The target was a DUF951 domain-containing protein from Bacillota, possibly a single domain of it: MVKLNVGDIVRLRKLHPCGSADWMIMRTGMDFRIECRGCGHQTWITRVKLERNIKEILHKAEQGESLED

The starting design was a 93-residue helical minibinder: GELERMRRELEEAVRRIARAVRGASRRTRRRLRRLLEKYFEEFVKVIDVSDRLMNRVKARAFREIKRFLRRNGVSERKAKEAALLFMDFLLEQ

This is the structural model for those sequences.
């Protein structure tokens, strides 16, 4: 069971036209609002479809400072 | 099953995209629908074959949809919006 929170960054299987595959979770619930990190485009996607597309969770939110990766 | 669901979702996406370019002529919107259906079919053929091929189809679709709409009197902003709506649909598949 994968918990996805606002601020998480996920890498999806499909590339966006801007060249990025990385998206930030903007809203959660039965549907997710996500924002492309490359160009800022936002869209809605259902939980099932999002989970099917995730290749990797790159970042888990909640920390205000992340200077040391 | 899966293809039938994807086709239903394509119909919804086509309606949303048509609303984004509502100022375009009826002929332009009809030709746009055929273009979207063409790229949908190309995408379906490659989605489970190769990520490289799938992403190439997506990139070409984005550029060609924008170009088609621009050539038919749609502003750059609305043409990009319509193309991005199709990219949103493809992302969901």
């Amino acid at each position: 069971m994968v918990k996805l929170n606002v601020g998480d960054i996920v890498r999806l299987r499909k590339l966006h036209p801007c060249g990025s595959a990385d998206w930030m979770i903007m809203r959660t619930g039965m549907d997710f609002r996500i924002e492309c990190r490359g160009c800022g485009h936002q869209t809605w996607i259902t939980r099932v479809k999002l989970e099917r597309n995730i290749k990797e969770i790159l970042h888990k939110a909640e920390q205000g400072e992340s200077l040391e990766d | 099953g899966e293809l039938e669901r994807m086709r239903r979702e394509l119909e919804e996406a086509v309606r949303r995209i048509a609303r984004a370019v509502r100022g375009a002529s009826r002929r332009t919107r009809r030709r746009l629908r055929r273009l979207l259906e063409k790229y949908f079919e190309e995408f379906v053929k490659v989605i489970d074959v190769s990520d490289r091929l799938m992403n190439r189809v997506k990139a070409r679709a984005f550029r060609e949809i924008k170009r088609f709409l621009r050539r038919n009197g749609v502003s750059e902003r609305k043409a990009k919006e319509a193309a991005l709506l199709f990219m949103d649909f493809l992302l969901e598949q």

The site comprised a target loop running from Arg13 to Pro17, strand residues including Leu12, Trp23, His41, Thr43 and Ile45, and the helical residues Lys49, Arg52 and Asn53. In the starting model, the binder's third helix lay along the loop, its fourth reached both loop and strands, and its first formed salt bridges with target Lys49 and Arg52.

All structures and binding effects described here came from computation, not measurement. Each candidate was made from the best design so far, called the baseline, and compared with it.

## Candidate 1

With G23S/E92A, the prediction was an improvement in binding. Glu92, in the binder's fourth helix, had rested against target Ile45 and Lys49, whereas alanine touched only Ile45. Binder Gln93 also lost its backbone hydrogen bond to target Arg52. Binder position 23, in a loop, made no lasting target contact as either glycine or serine. The contacts did not explain the gain, and neither swap could be credited alone. Both were carried forward.

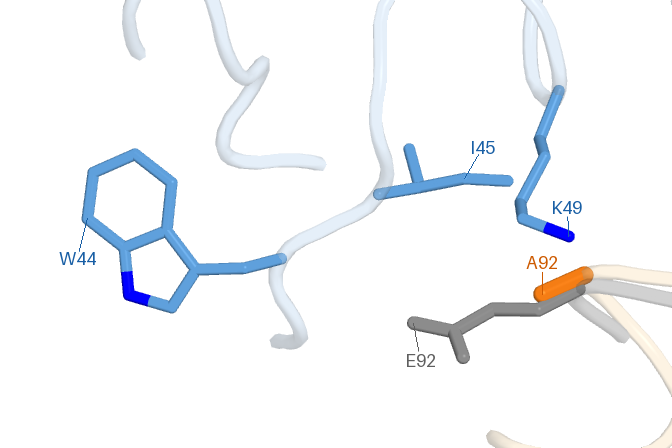
The E92A swap beside target Trp44, Ile45 and Lys49, with the old side chain in gray, the new one in orange and target residues in blue. Throughout, dashed lines are the polar contacts of just the one model drawn; the text follows the consensus of the predictions, so the two can differ.

## Candidate 2

The binder bearing D88L/Q93D was predicted to fall far short of the baseline. Asp88, in the binder's fourth helix, had hydrogen-bonded to target His41 and Thr43, while the terminal Gln93 had only grazed the target. The candidate could not be placed reliably, so its new contacts were unknown. Leucine's inability to form side-chain hydrogen bonds offered a plausible cause, although the added charge at the terminus may also have mattered. Neither swap was kept.

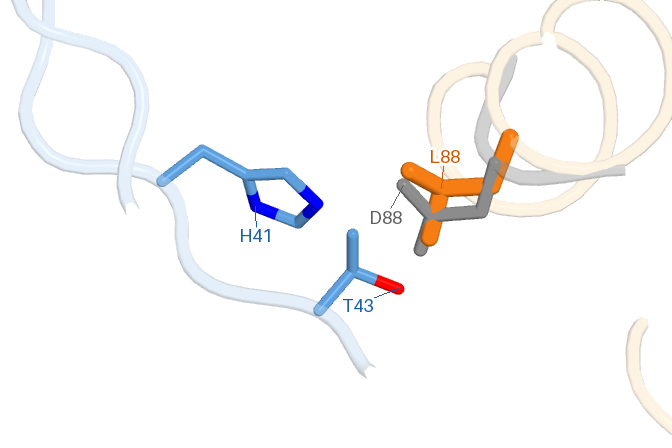
The D88L swap near target His41 and Thr43, with the variant laid onto the earlier design's pose.

## Candidate 3

With I47M/A92L installed, the design was computed to be a far inferior binder and was dropped. Methionine at binder loop position 47 preserved the backbone hydrogen bond to target Arg13, and binder Leu92 reached target Lys49 as well as Ile45. Nothing in these contacts accounted for the decline, but touching more of the target evidently did not guarantee a better prediction.

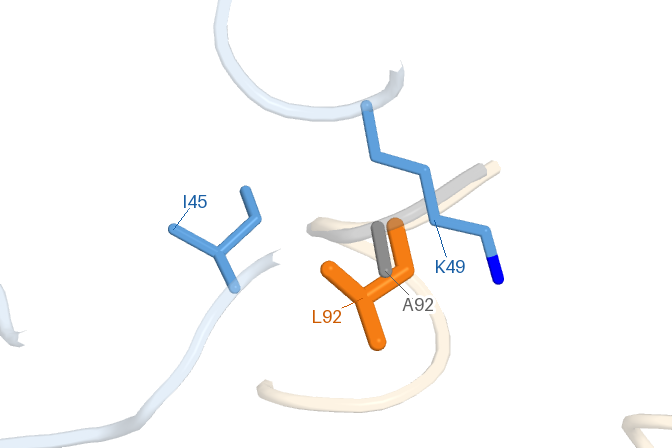
The A92L swap beside target Ile45 and Lys49.

## Candidate 4

The M87F change severely hurt predicted binding and was discarded. Met87, in the binder's fourth helix, had leaned on target Pro17, and with phenylalanine no dependable arrangement of the complex emerged. A flexible methionine can mould itself around a proline ring, so the rigid, bulkier aromatic group may have been too much for the space.

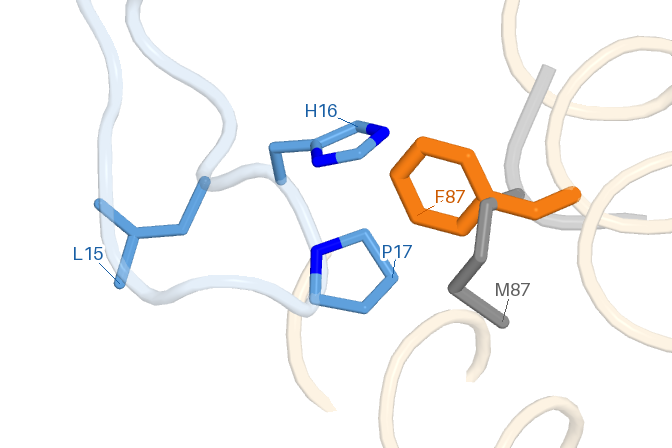
The M87F swap near target Leu15, His16 and Pro17.

## Candidate 5

Taking on E9D/Q93D led to a large loss of modelled binding. Glu9, in the binder's first helix, had formed a salt bridge with target Lys49, and binder Gln93 had brushed target Lys14, Lys49 and Asn53. The candidate's position on the target was uncertain. Aspartate retains glutamate's charge but may have been too short for the bridge. Q93D had also been present in candidate 2, however, and remained equally suspect. The baseline stood.

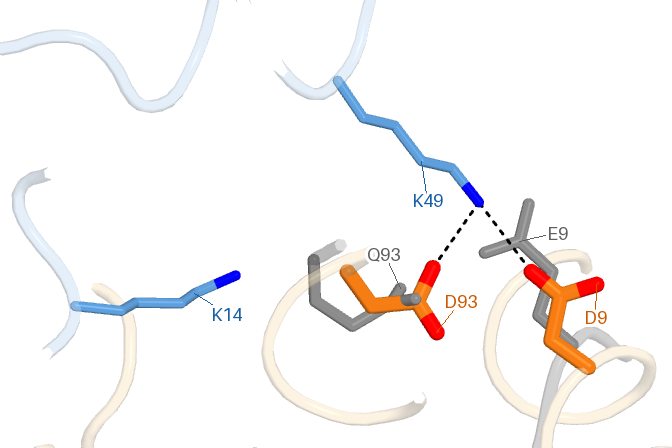
The Q93D and E9D swaps with target Lys14 and Lys49.

## Candidate 6

The binder bearing K58M far outperformed the baseline in the predictions. Lys58, in the binder's third helix, had lain against target Lys14 and hydrogen-bonded to the backbone of target Leu15. Methionine gave up that bond but stayed against Lys14. The likely benefit was removal of a positive charge next to the target's lysine, while a long nonpolar chain remained to cover that lysine's hydrocarbon stem. K58M joined G23S/E92A in the baseline.

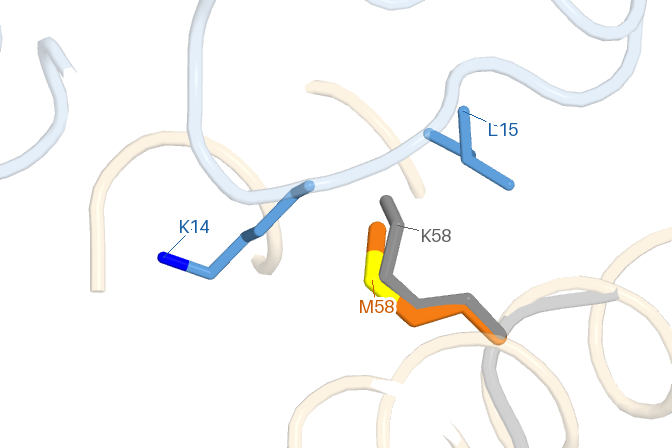
The K58M swap beside target Lys14 and Leu15.

## Candidate 7

With M54Y/F62Y installed, the binder was predicted to be much weaker, and the pair was rejected. Both positions, in the binder's third helix, kept their target partners: Arg13 and Lys14 for residue 54, and Pro17 for residue 62. Elsewhere, binder Leu91 lost its backbone hydrogen bond to target Lys14, and binder Ala92 left target Ile45. One or both of the larger side chains may have shifted how the fourth helix sat.

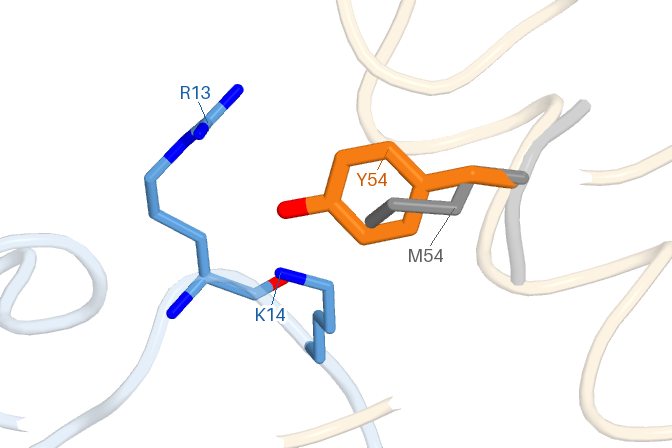
The M54Y swap beside target Arg13 and Lys14.

## Candidate 8

The L91Y change greatly harmed computed binding and was not retained. Leu91, in the binder's fourth helix, had nestled among target Leu12, Lys14 and Trp23, with backbone hydrogen bonds to Lys14 and Asn53. Tyrosine kept the same packing partners, but its hydrogen bonds went to the target's Lys14 backbone and Trp23. Binder Asp88 also stopped packing against target Thr43. The larger, more polar ring probably fitted only at the expense of the surrounding interface.

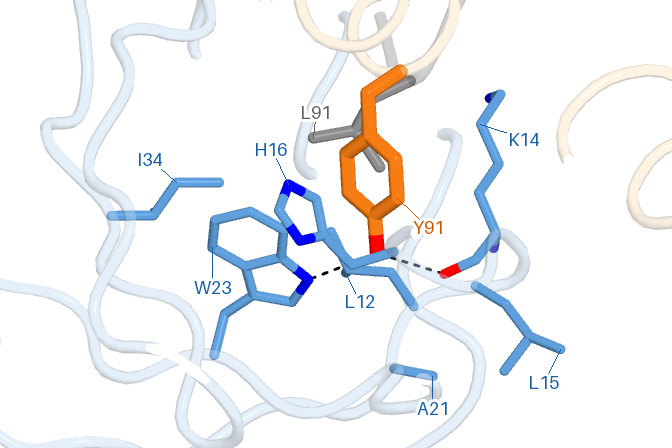
The L91Y swap among target residues including Leu12, Lys14, Trp23 and Ile34.

## Candidate 9

When the binder took on D88E, the predicted result was a large loss of binding. Glutamate still hydrogen-bonded to target His41 and touched Thr43, but lacked aspartate's hydrogen bond to Thr43 and its packing against His41. Binder Leu84 and Ala92 also parted from target His41 and Ile45, respectively. Because the charge was unchanged, the result suggested that this position depended on aspartate's shorter reach. Binder Asp88 stayed.

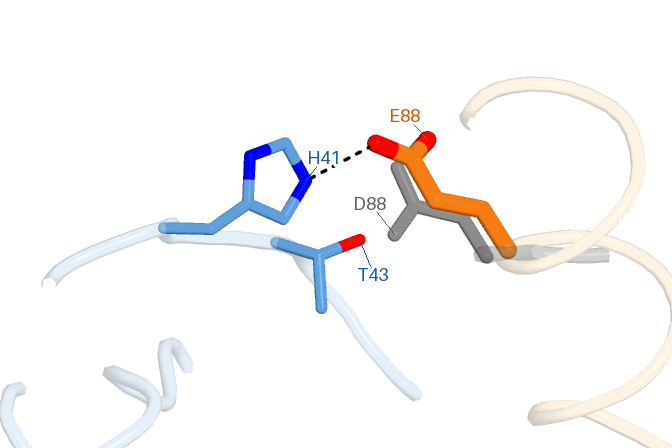
The D88E swap beside target His41 and Thr43.

## Candidate 10

The binder bearing E9L/L84A ranked far below the baseline in predicted binding and was set aside. Leucine at binder position 9 abolished the salt bridge to target Lys49, and alanine at 84 no longer reached target His41. Binder Asp88 also lost hold of target Thr43, and binder Leu91 of target Leu12. New links from binder Glu2 and Gln93 to target Lys49 apparently did not compensate. Either swap could have driven the decline.

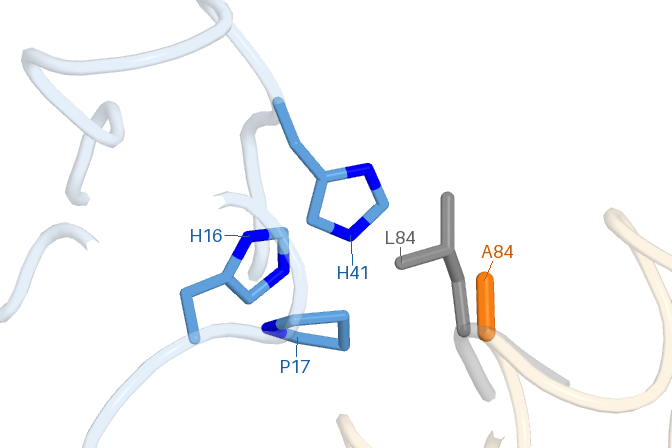
The L84A swap near target His16, Pro17 and His41.

## Candidate 11

With D88L/L91I installed, the design was modelled as a far poorer binder. Binder Leu88 touched target Thr43 but had none of aspartate's hydrogen bonds. Binder Ile91 exchanged target Leu12 for His16 and lost the backbone hydrogen bonds to Lys14 and Asn53. Binder Leu84 newly met target His16 and Pro17, suggesting that the fourth helix had settled differently without its polar anchors. The effects could not be separated, and neither swap was kept.

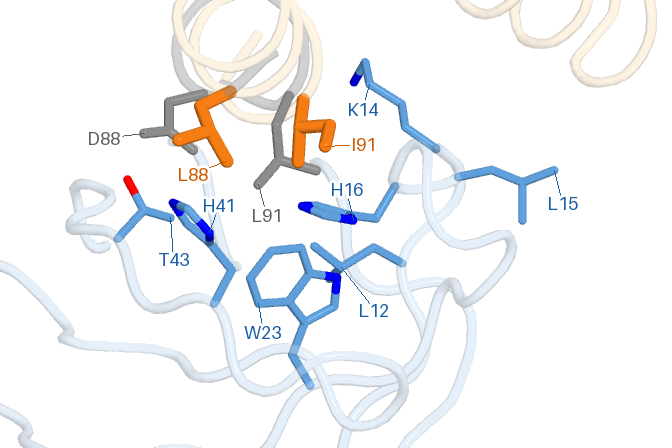
The L91I and D88L swaps among target residues including Leu12, Lys14, Trp23, His41 and Thr43.

## Candidate 12

The V14L change was roughly neutral for predicted binding. Neither valine nor leucine at this position in the binder's first helix made lasting contact with the target, and the binder presumably absorbed the slightly larger side chain without disturbing the interface. The swap was not carried forward.

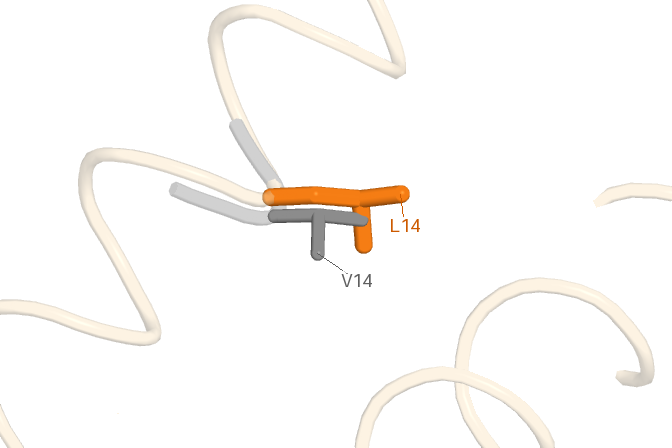
The V14L swap, with no target residue close enough to be drawn.

## Candidate 13

Adopting E42R produced essentially no change in computed binding. This position in the binder's second helix did not engage the target before or after the swap, which probably explained why even a charge reversal mattered so little. The baseline kept its glutamate.

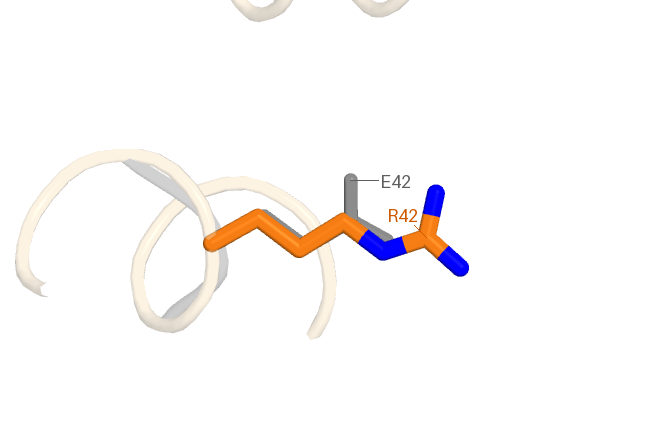
The E42R swap, with no target residue near enough to appear.

## Candidate 14

The binder bearing N55D was predicted to perform much like the baseline, which remained in place. In the binder's third helix, aspartate preserved asparagine's contact with target Leu15, including the hydrogen bond to its backbone. Packing against target Lys14 disappeared, as did the backbone hydrogen bond between binder Leu91 and target Asn53. Those interactions appeared dispensable here, or were offset by placing a negative charge near the basic loop.

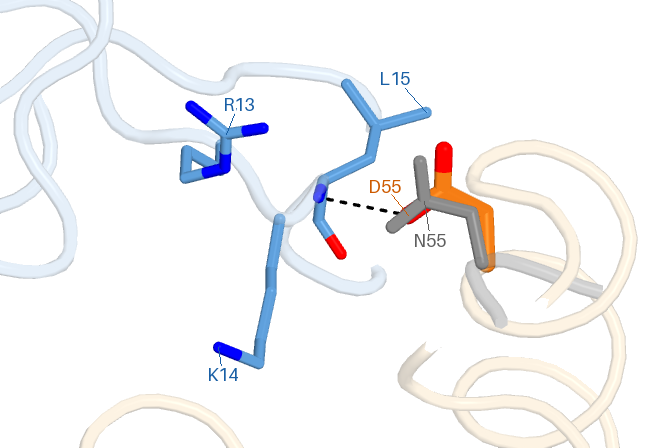
The N55D swap beside target Arg13, Lys14 and Leu15.

## Candidate 15

With I47L/M58V installed, the design was expected to be an inferior binder and was not adopted. Binder Leu47 lost the backbone hydrogen bond to target Arg13 and only skimmed Lys14. Binder Val58 lacked methionine's contact with target Lys14 and scarcely reached Leu15. The salt bridge from binder Asp51 to target Arg13 and the contacts of binder Leu91 with target Lys14 also vanished, although binder Ala92 gained target Lys49. Together, the swaps seemed to loosen the hold on the loop.

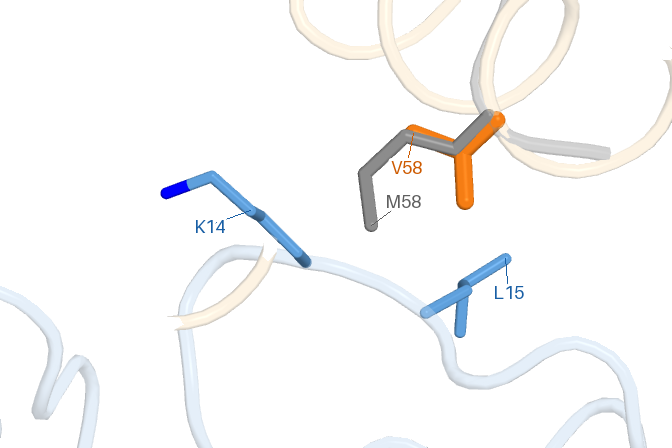
The M58V swap beside target Lys14 and Leu15.

## Candidate 16

The L84F/L91M change sharply reduced predicted binding and was rejected. Phenylalanine at binder position 84 kept target His41 and spread onto His16 and Pro17. Binder Met91 remained against target Leu12 and Trp23 but lost all contact with Lys14 and Asn53. The bulky ring may have displaced the fourth helix, although this candidate alone could not show which swap was responsible.

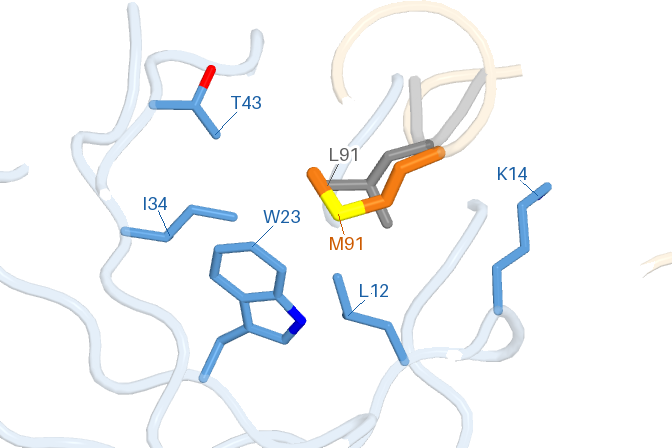
The L91M swap among target Leu12, Lys14, Trp23, Ile34 and Thr43.

## Candidate 17

When the binder took on F62Q, the modelled result was a large loss of binding. Glutamine still touched target Pro17, while binder Ala92 lost contact with target Ile45. Aromatic rings stack favorably on proline, and a flexible, polar amide was probably a poor substitute. Tyrosine here had also fared badly, though only in the company of M54Y. Binder Phe62 was retained.

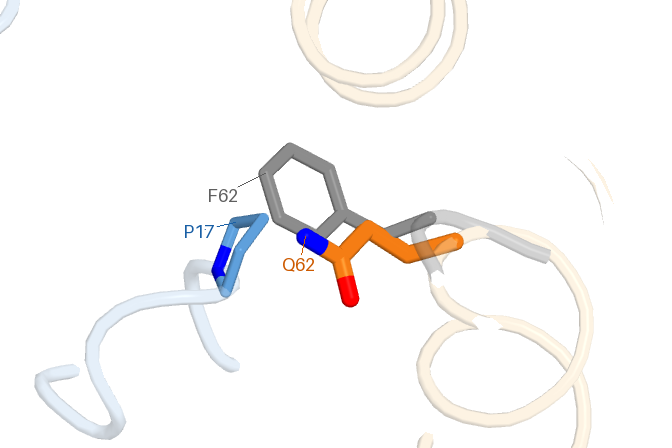
The F62Q swap beside target Pro17.

## Candidate 18

The binder bearing L91M alone performed about as well as the baseline in the predictions. Methionine kept target Leu12 and Trp23 as packing partners and preserved the backbone hydrogen bond to Lys14, while giving up packing against Lys14 and the bond to Asn53. This tolerance implicated L84F, alone or in combination with L91M, in the decline of candidate 16. The baseline kept Leu91.

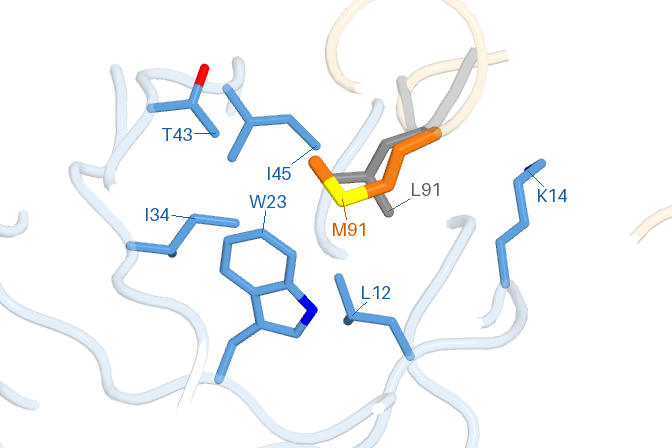
The L91M swap among target Leu12, Lys14, Trp23, Ile34, Thr43 and Ile45.

## The resulting design

The best design overall was candidate 6, which carried G23S/K58M/E92A. Its interface was modelled with confidence, and it was predicted to bind far better than the starting design.

Its sequence was: GELERMRRELEEAVRRIARAVRSASRRTRRRLRRLLEKYFEEFVKVIDVSDRLMNRVMARAFREIKRFLRRNGVSERKAKEAALLFMDFLLAQ

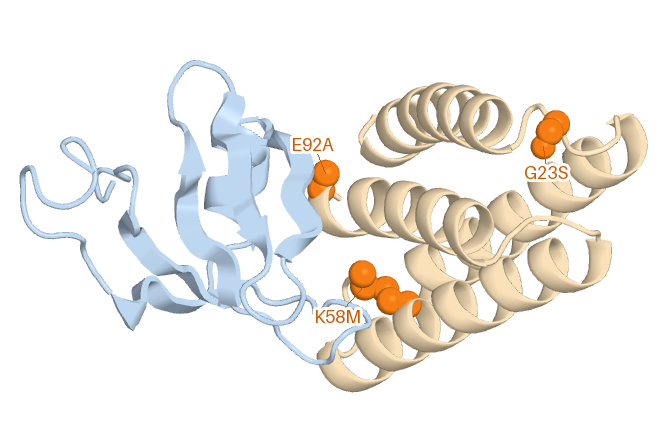
The whole final complex, with the target in pale blue, the binder in pale orange and side chains that differ from the start as orange spheres.

Along the target's loop, the predictions favored nonpolar side chains of a particular size and shape. Methionine in place of lysine at binder position 58, against target Lys14, gave the only gain traceable to a single swap. Target Pro17 was best served by binder Phe62 and Met87, where glutamine and phenylalanine, respectively, were very costly. Binder Ile47, Asp51 and Met54 held target Arg13, though none was tested alone, and binder position 55 accepted asparagine or aspartate against target Leu15.

Across the strands, the predictions favored the short aspartate at binder position 88, hydrogen-bonded to target His41 and Thr43, and leucine or methionine at binder position 91, against target Leu12 and Trp23. Evidence from paired swaps, which was less certain, supported binder Leu84 against target His41, a small residue at binder position 92 against target Ile45, and binder Glu9 opposite target Lys49.

The predictions argued against a positive charge at binder position 58, a longer acid at 88 and new aromatic bulk within the interface, even where it added contacts. Single swaps at binder positions that did not touch the target made little predicted difference.